Interviewer: The target is a DUF3572 domain-containing protein from Paracoccus: MTNPTETARDIADRLMLHVLGDPELLSSLMGRSGITPDQLRALVNGPDIHGFILDFVAESDDRVMQCADATGISAAEIGHAARLLNRRD

The starting antibody Fv, each chain numbered sequentially, is: VH: QVQLVQSGAEVKKPGSSVKVSCKASGYDISLYFTNWVRQAPGQGLEYLGIILALVDLINYNEKFKGRVTITADKSTSTAYMELSSLRSEDTAVYYCARLGGEGPGSDEDSNVWGQGTMVTVSS VL: DVVMTQSPLSLPVTLGQPASISCRSSQSLVLGSSNNYLYWFQQRPGQSPRRLIYQASNRASGVPDRFSGSGSGTDFTLKISRVEAEDVGVYYCMQDIRLPYTFGQGTKLEIK

A model of the two together, with the target as the first chain:
């Protein structure tokens, strides 16, 4: 029941909940992206949220390590999920 | 100091609605997940749903078939849970909770429960 | 939804003796390499619940070390090495791997 794409989406879901639930990470997300609260609201309720979250987490080694420590999902698995879900092919 | 303070006990008739409030002190409720949980007398905990108001992320336990509505008011730092079409089995203590904190050594802010609101549904 | 099943539902224990509570999930709670998305809560009589264990095995701040959690996948255990009078109450497991979160039925711990 756990093909790689489904696992990556589950990882992205869990990371989304972590990032959105941490005000410091949420602030960094909006600042890094230049995104307003209204734009984030639209993104969260749209189809692109998983890729967006994974790219945000995977862009910074410090952020990957903080998220891995908090969620228990390894840095390697986070990186793999990001590559898998943001692949356009 | 982080705190969740809920509205007082209510007695309601079957078929009516109840709206329980949950006021956050020490933080802006719209920036954190608020969970709603209930407990019928002598029974276990039952999850109702969750809200992150900043981004309108809301999820409900489907068991309640659209009878539950969860909202928040940023200006008063207060979350609300409304349950409609009340039945006697909806008699319960209703809790709001901030359950966050998934990392090592999560602080006290990651385990904050309201005091509970008793809702009694009787004819 | 993920169904959580606890056993036993009633647990009378002699003061000072160990206690063990089982929790099983209808789906795996493992995500990633090692983490399990399972909480244990304690509810003392007349009080709101409090978190004891997060991620299946990590004690929350302020929880005595006589409480320990273990297990992986679908099978989890909460242990109390020596039950004290203040441990009386109801214990719940809860999964947080996916919404909506779900609780076990609860295990009522009593001193016999």
């Amino acid at each position: 029941m756990t093909n790689p794409t489904e696992t990556a989406r589950d990882i992205a879901d869990r990371l989304m909940l972590h990032v959105l639930g941490d005000p410091e990470l949420l602030s960094s997300l909006m600042g890094r992206s230049g995104i307003t609260p209204d734009q984030l609201r639209a993104l969260v309720n749209g189809p692109d949220i998983h890729g967006f979250i994974l790219d945000f987490v995977a862009e910074s080694d410090d952020r990957v390590m903080q998220c891995a420590d908090a969620t228990g999902i390894s840095a390697a698995e986070i990186g793999h999920a990001a590559r898998l879900l943001n692949r356009r092919d | 100091q982080v705190q969740l303070v809920q509205s007082g006990a209510e007695v309601k008739k079957p078929g009516s609605s109840v709206k329980v409030s949950c006021k956050a002190s020490g933080y802006d409720i719209s920036l954190y997940f608020t969970n709603w949980v209930r407990q019928a007398p002598g029974q276990g905990l039952e999850y109702l749903g969750i809200i992150l108001a900043l981004v309108d992320l809301i999820n409900y336990n489907e068991k309640f078939k659209g009878r539950v509505t969860i909202t928040a008011d940023k200006s008063t730092s207060t979350a609300y849970m409304e349950l409609s079409s009340l039945r006697s089995e909806d008699t319960a203590v209703y809790y709001c909770a901030r359950l966050g904190g998934e990392g090592p050594g999560s602080d006290e802010d990651s385990n904050v429960w309201g005091q509970g609101t008793m809702v009694t549904v009787s004819s | 939804d993920v169904v959580m099943t606890q056993s036993p539902l009633s647990l009378p224990v002699t003061l000072g003796q160990p206690a063990s509570i089982s929790c099983r999930s209808s789906q795996s709670l493992v995500l990633g390499s090692s983490n399990n998305y399972l909480y244990w809560f304690q509810q003392r009589p007349g009080q709101s619940p409090r978190r004891l264990i997060y991620q299946a095995s990590n004690r929350a701040s302020g929880v005595p070390d006589r409480f320990s959690g273990s297990g992986s996948g679908t099978d989890f255990t909460l242990k109390i090495s020596r039950v004290e009078a203040e441990d009386v109450g109801v214990y719940y497991c809860m999964q947080d791997i996916r919404l909506p979160y779900t609780f076990g039925q609860g295990t009522k711990l009593e001193i016999k």

Designer: Every structure and outcome here is a computed prediction, not a laboratory measurement.

Interviewer: Heavy-chain L57 rests against target M16 and V44. Does binding rise after L57W?

Designer: Yes, predicted binding rises, making this mutant the incumbent, the design that further swaps build on. Tryptophan keeps both contacts and adds target L17, probably covering this hydrophobic patch more fully.

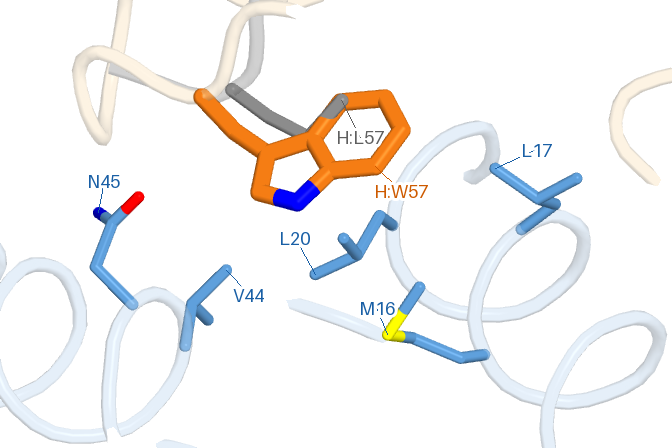
Heavy-chain L57W near target M16, L17 and V44, with the old side chain gray, the new orange and target residues blue. In every panel, a dashed line is a polar contact in that particular model; a bond that most other predictions lack is treated as absent in the text.

Interviewer: Heavy-chain W57 covers that patch, heavy-chain E102 touches target G21, and light-chain Y37 meets target R14 and hydrogen-bonds to T71's backbone. Would heavy-chain W57M/E102T with light-chain Y37T beat the incumbent?

Designer: Probably not; it would fall far short. Methionine keeps only target L17, and both threonines merely graze the target. Losing two aromatic rings may be the cost.

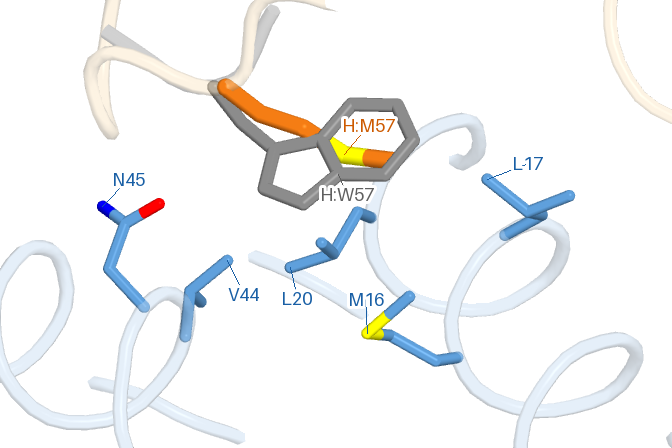
Heavy-chain W57M near target M16, L17 and V44.

Interviewer: What does heavy-chain E102Y, at that contact with target G21, do to the complex's strength?

Designer: Nothing notable is predicted, so the incumbent stays. Tyrosine lies against target R14 instead, apparently an even trade.

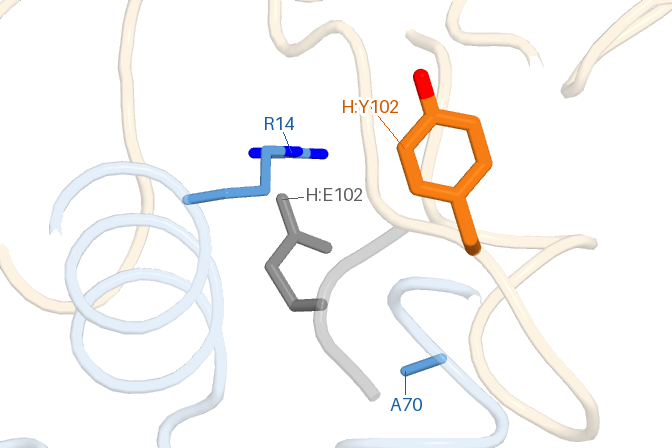
Heavy-chain E102Y near target R14 and A70, with the old binder overlaid on the new pose.

Interviewer: Heavy-chain F33 touches target L17, L20 and G21, the last shared with heavy-chain E102. Light-chain L31 meets target D10, I11, R14 and I73. Does heavy-chain F33L/E102Y with light-chain L31W hold the target more firmly?

Designer: Yes, more firmly in the model, and all three carry forward. Leucine keeps target L20 and G21, tyrosine brushes R14 and A70, and tryptophan contacts R14 and I73. Heavy-chain L52 and L54 gain target L26 and M30 respectively, suggesting a better overall fit, though no single swap can take credit.

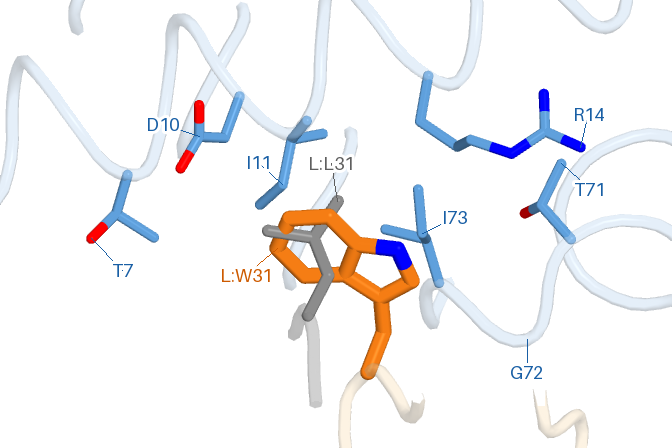
Light-chain L31W near target D10, I11, R14 and I73.

Interviewer: Light-chain W31 touches target R14 and I73. Light-chain N35 hydrogen-bonds to the target backbone at D69 and A70, and light-chain D96's backbone bonds to target R14. How would W31L/N35A/D96G change engagement?

Designer: It weakens predicted engagement. Leucine regains target D10 and I11, and glycine keeps the backbone bond, but alanine only touches target G72. Asparagine's lost hydrogen bonds are a plausible cause.

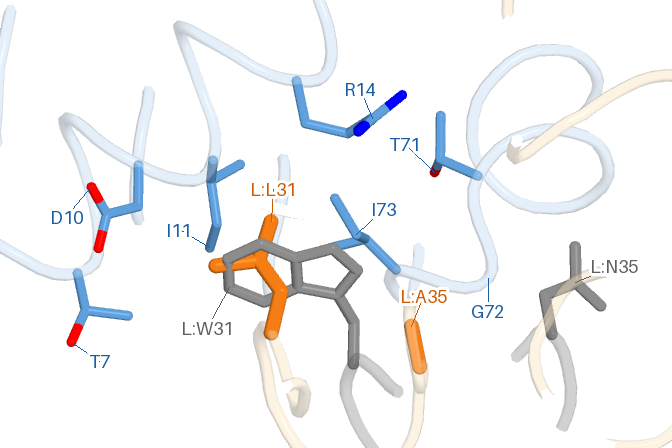
Light-chain W31L/N35A near target I11, R14, G72 and I73.

Interviewer: Heavy-chain Y32 sits against target P23, while light-chain Q55 skims target A70. Does binding rise after heavy-chain Y32L with light-chain Q55L?

Designer: No, predicted binding falls sharply. Heavy-chain L32 finds no stable contact, and light-chain L55 just brushes target R14. Neighboring heavy-chain contacts with target L20, L26 and M30 also vanish, which may explain the drop.

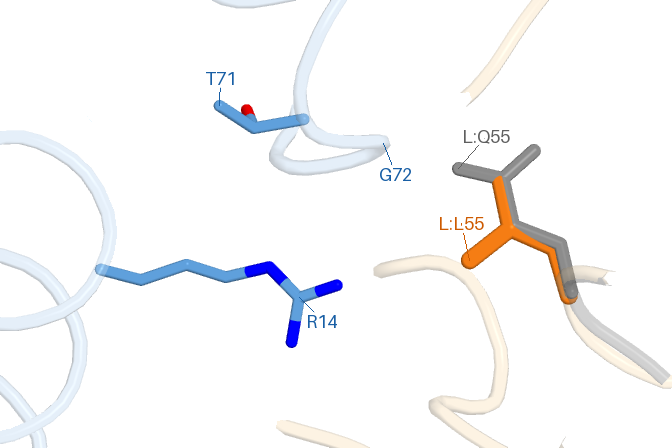
Light-chain Q55L near target R14, T71 and G72, with the old binder overlaid on the new pose.

Interviewer: Heavy-chain Y32 meets target P23, and light-chain L99 meets target L17. Would heavy-chain Y32W with light-chain L99F outdo the incumbent?

Designer: Probably not; it is predicted to be far worse. Tryptophan retains target P23, but phenylalanine loses L17 and the antibody shifts on the target. The bulkier pair may not fit the previous arrangement.

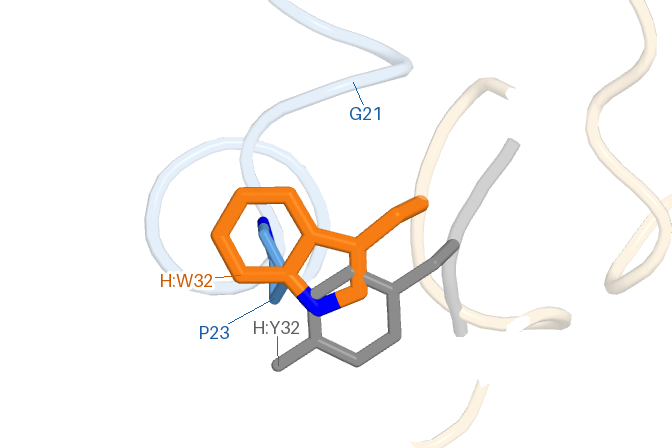
Heavy-chain Y32W near target G21 and P23.

Interviewer: Light-chain S33 has no consistent contact, while light-chain R98 forms a salt bridge with target D10. What does S33T/R98F do to the complex?

Designer: It weakens the modelled complex. Threonine stays unengaged, and phenylalanine touches target D10 without complementing its charge. The missing salt bridge is the likely reason.

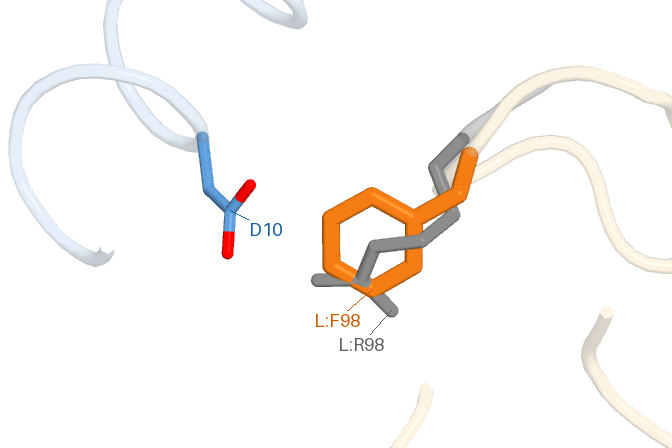
Light-chain R98F near target D10.

Interviewer: Heavy-chain Y32 contacts target P23, and heavy-chain L52 spans target L20 and L26. Does Y32W/L52I leave the target more firmly bound?

Designer: No, much less firmly, by prediction. Tryptophan keeps target P23 and isoleucine keeps only L20, while heavy-chain L33 and W57 both lose that leucine. The altered shapes seem to unsettle the hydrophobic cluster.

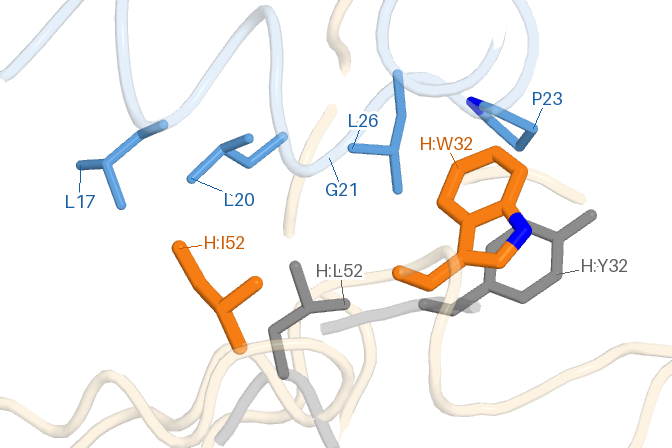
Heavy-chain Y32W/L52I near target L20, P23 and L26.

Interviewer: Light-chain W31 touches target R14 and I73, light-chain N35 bonds to the target backbone, and light-chain I97 grazes target R14. How would W31Y/N35S/I97D affect engagement?

Designer: Computed engagement weakens. Tyrosine bonds to target T7's backbone and contacts I11 and I73, but serine and aspartate make only glancing contact. Asparagine's bonds disappear, as does light-chain R98's salt bridge; either loss could matter.

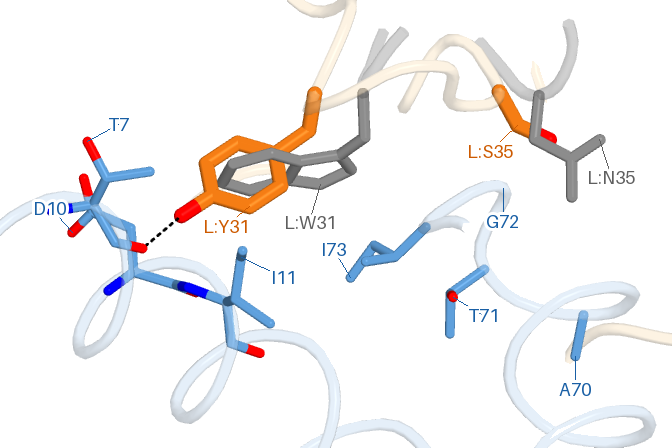
Light-chain W31Y/N35S near target T7, I11, G72 and I73.

Interviewer: Heavy-chain L31 lightly touches target P23 and L26, and heavy-chain Y102 skims target R14 and A70. Does binding rise with L31K/Y102M?

Designer: No, predicted binding stays flat, and neither swap is kept. Lysine brushes target L26, and methionine brushes R14, H18 and A70. Contacts this light probably contribute little.

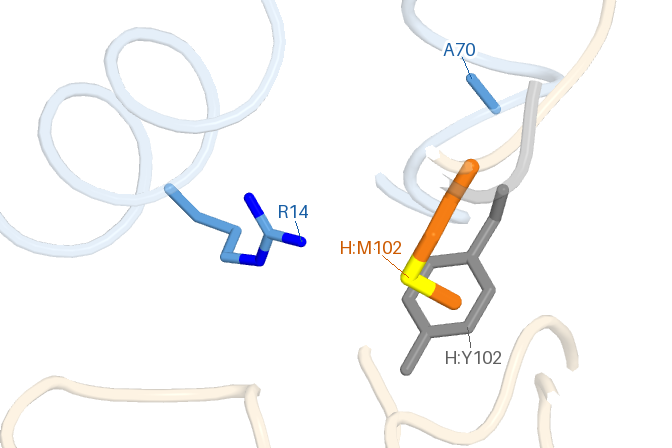
Heavy-chain Y102M near target R14 and A70.

Interviewer: Heavy-chain G103 scarcely reaches target A70. Would G103K beat the incumbent?

Designer: Probably not; they are predicted to be even, so glycine stays. Lysine forms a salt bridge with target D22, but the cost of shedding water may cancel the benefit.

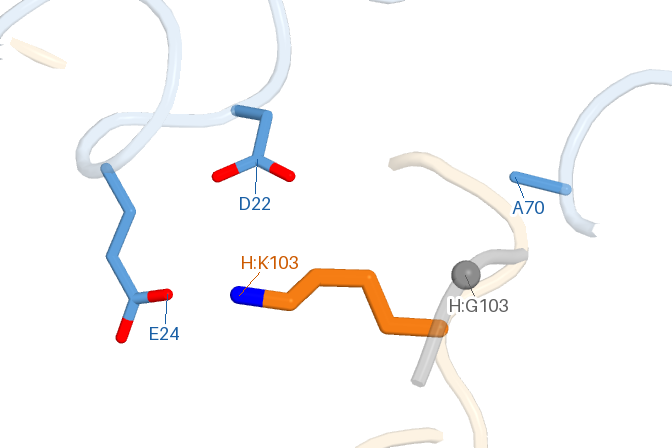
Heavy-chain G103K near target D22, E24 and A70.

Interviewer: Light-chain N35 bonds to the backbone of target D69 and A70 and lies against T71 and G72. What does N35A alone do to the complex?

Designer: It is expected to weaken it. Alanine retains only a faint touch on target G72. This isolated swap suggests that asparagine's reach and hydrogen-bonding amide suit the backbone here, consistent with the earlier alanine and serine mutants.

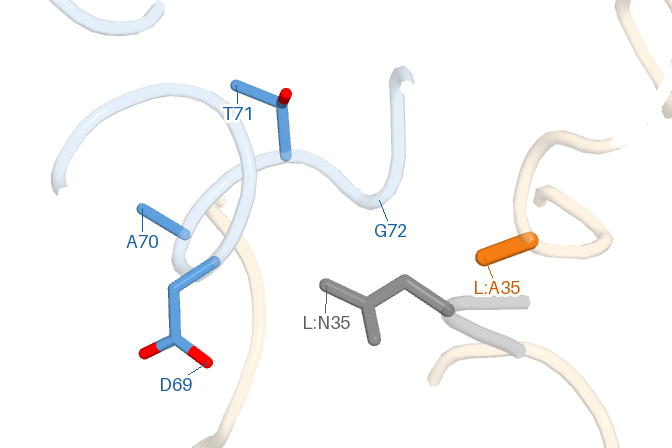
Light-chain N35A near target D69, A70, T71 and G72.

Interviewer: Heavy-chain L52 touches target L20 and L26. Heavy-chain V55 meets target L40, R41, V44 and N45, and heavy-chain W57 covers target M16, L17, L20 and V44. Does L52S/V55Y/W57T grip more firmly?

Designer: No, the predicted grip is far weaker. No reliable binding arrangement emerges, so the new contacts are unknown. Small polar residues probably strip away hydrophobic packing, and tyrosine may crowd its site.

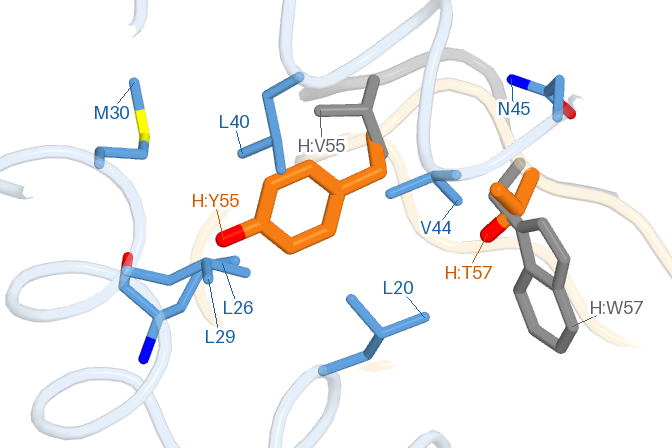
Heavy-chain V55Y/W57T near target L20, L40 and V44, with the mutant overlaid on the earlier pose.

Interviewer: Heavy-chain V55 contacts target L40, R41 and V44, with its backbone bonded to N45. Light-chain Y37 touches target R14 and T71, bonding to the latter's backbone. How would heavy-chain V55I with light-chain Y37F change engagement?

Designer: It strengthens predicted engagement, and both swaps are kept. Isoleucine trades target V44 for P37, and its backbone bond moves to R41. Phenylalanine gives up the hydrogen bond but adds target I73. Better nonpolar fit may outweigh the losses, including heavy-chain D56's salt bridge to target R41, though the two swaps' effects can't be separated.

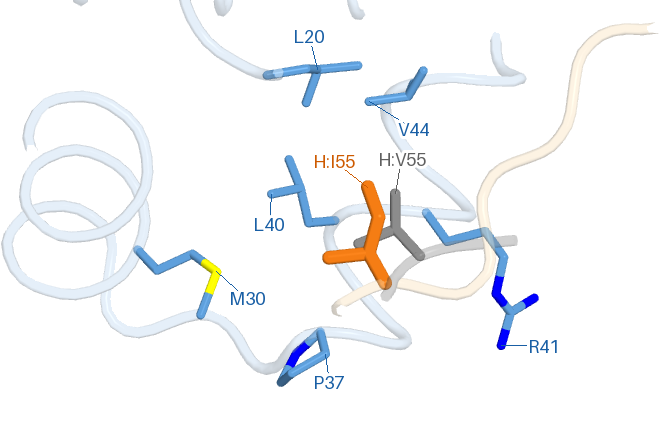
Heavy-chain V55I near target P37, L40, R41 and V44.

Interviewer: Which design comes out best overall?

Designer: That mutant, which is predicted to bind far better than the start. It carries heavy-chain F33L/V55I/W57/E102Y, with W57 coming from the L57W swap, and light-chain L31W/Y37F: VH: QVQLVQSGAEVKKPGSSVKVSCKASGYDISLYLTNWVRQAPGQGLEYLGIILALIDWINYNEKFKGRVTITADKSTSTAYMELSSLRSEDTAVYYCARLGGYGPGSDEDSNVWGQGTMVTVSS VL: DVVMTQSPLSLPVTLGQPASISCRSSQSLVWGSSNNFLYWFQQRPGQSPRRLIYQASNRASGVPDRFSGSGSGTDFTLKISRVEAEDVGVYYCMQDIRLPYTFGQGTKLEIK

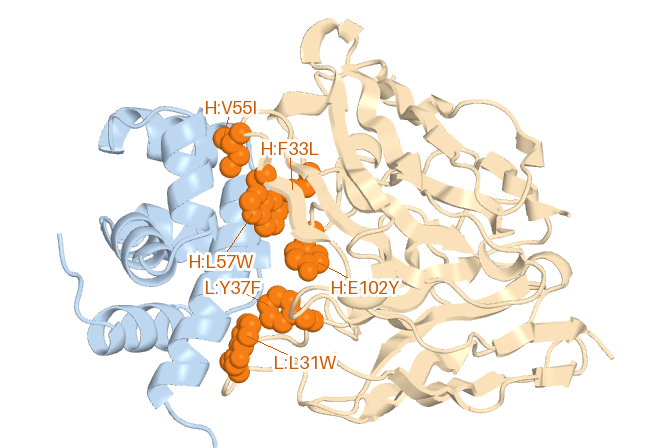
The final complex, with the target pale blue, the binder pale orange and side chains that differ from the start as orange spheres.

Interviewer: What does this target want from a binder?

Designer: The predictions favor well-fitted hydrophobic side chains on the heavy chain: W57 over target L17, L20 and V44, leucines at 33 and 52 against target L20, and I55 beside target P37 and L40. Heavy-chain Y32 against target P23 looks worth keeping, since every mutant replacing it fares far worse, though always alongside another swap.

On the light chain, they favor aromatic W31 and F37 around target R14 and I73, N35 bonding to the target backbone near G72, and positively charged R98 opposite target D10. Heavy-chain 31, 102 and 103 appear more tolerant.

They argue against shrinking heavy-chain W57 or light-chain N35, reshaping heavy-chain L52, enlarging light-chain L99 or removing light-chain R98's charge, although only the N35 warning rests on a swap made alone.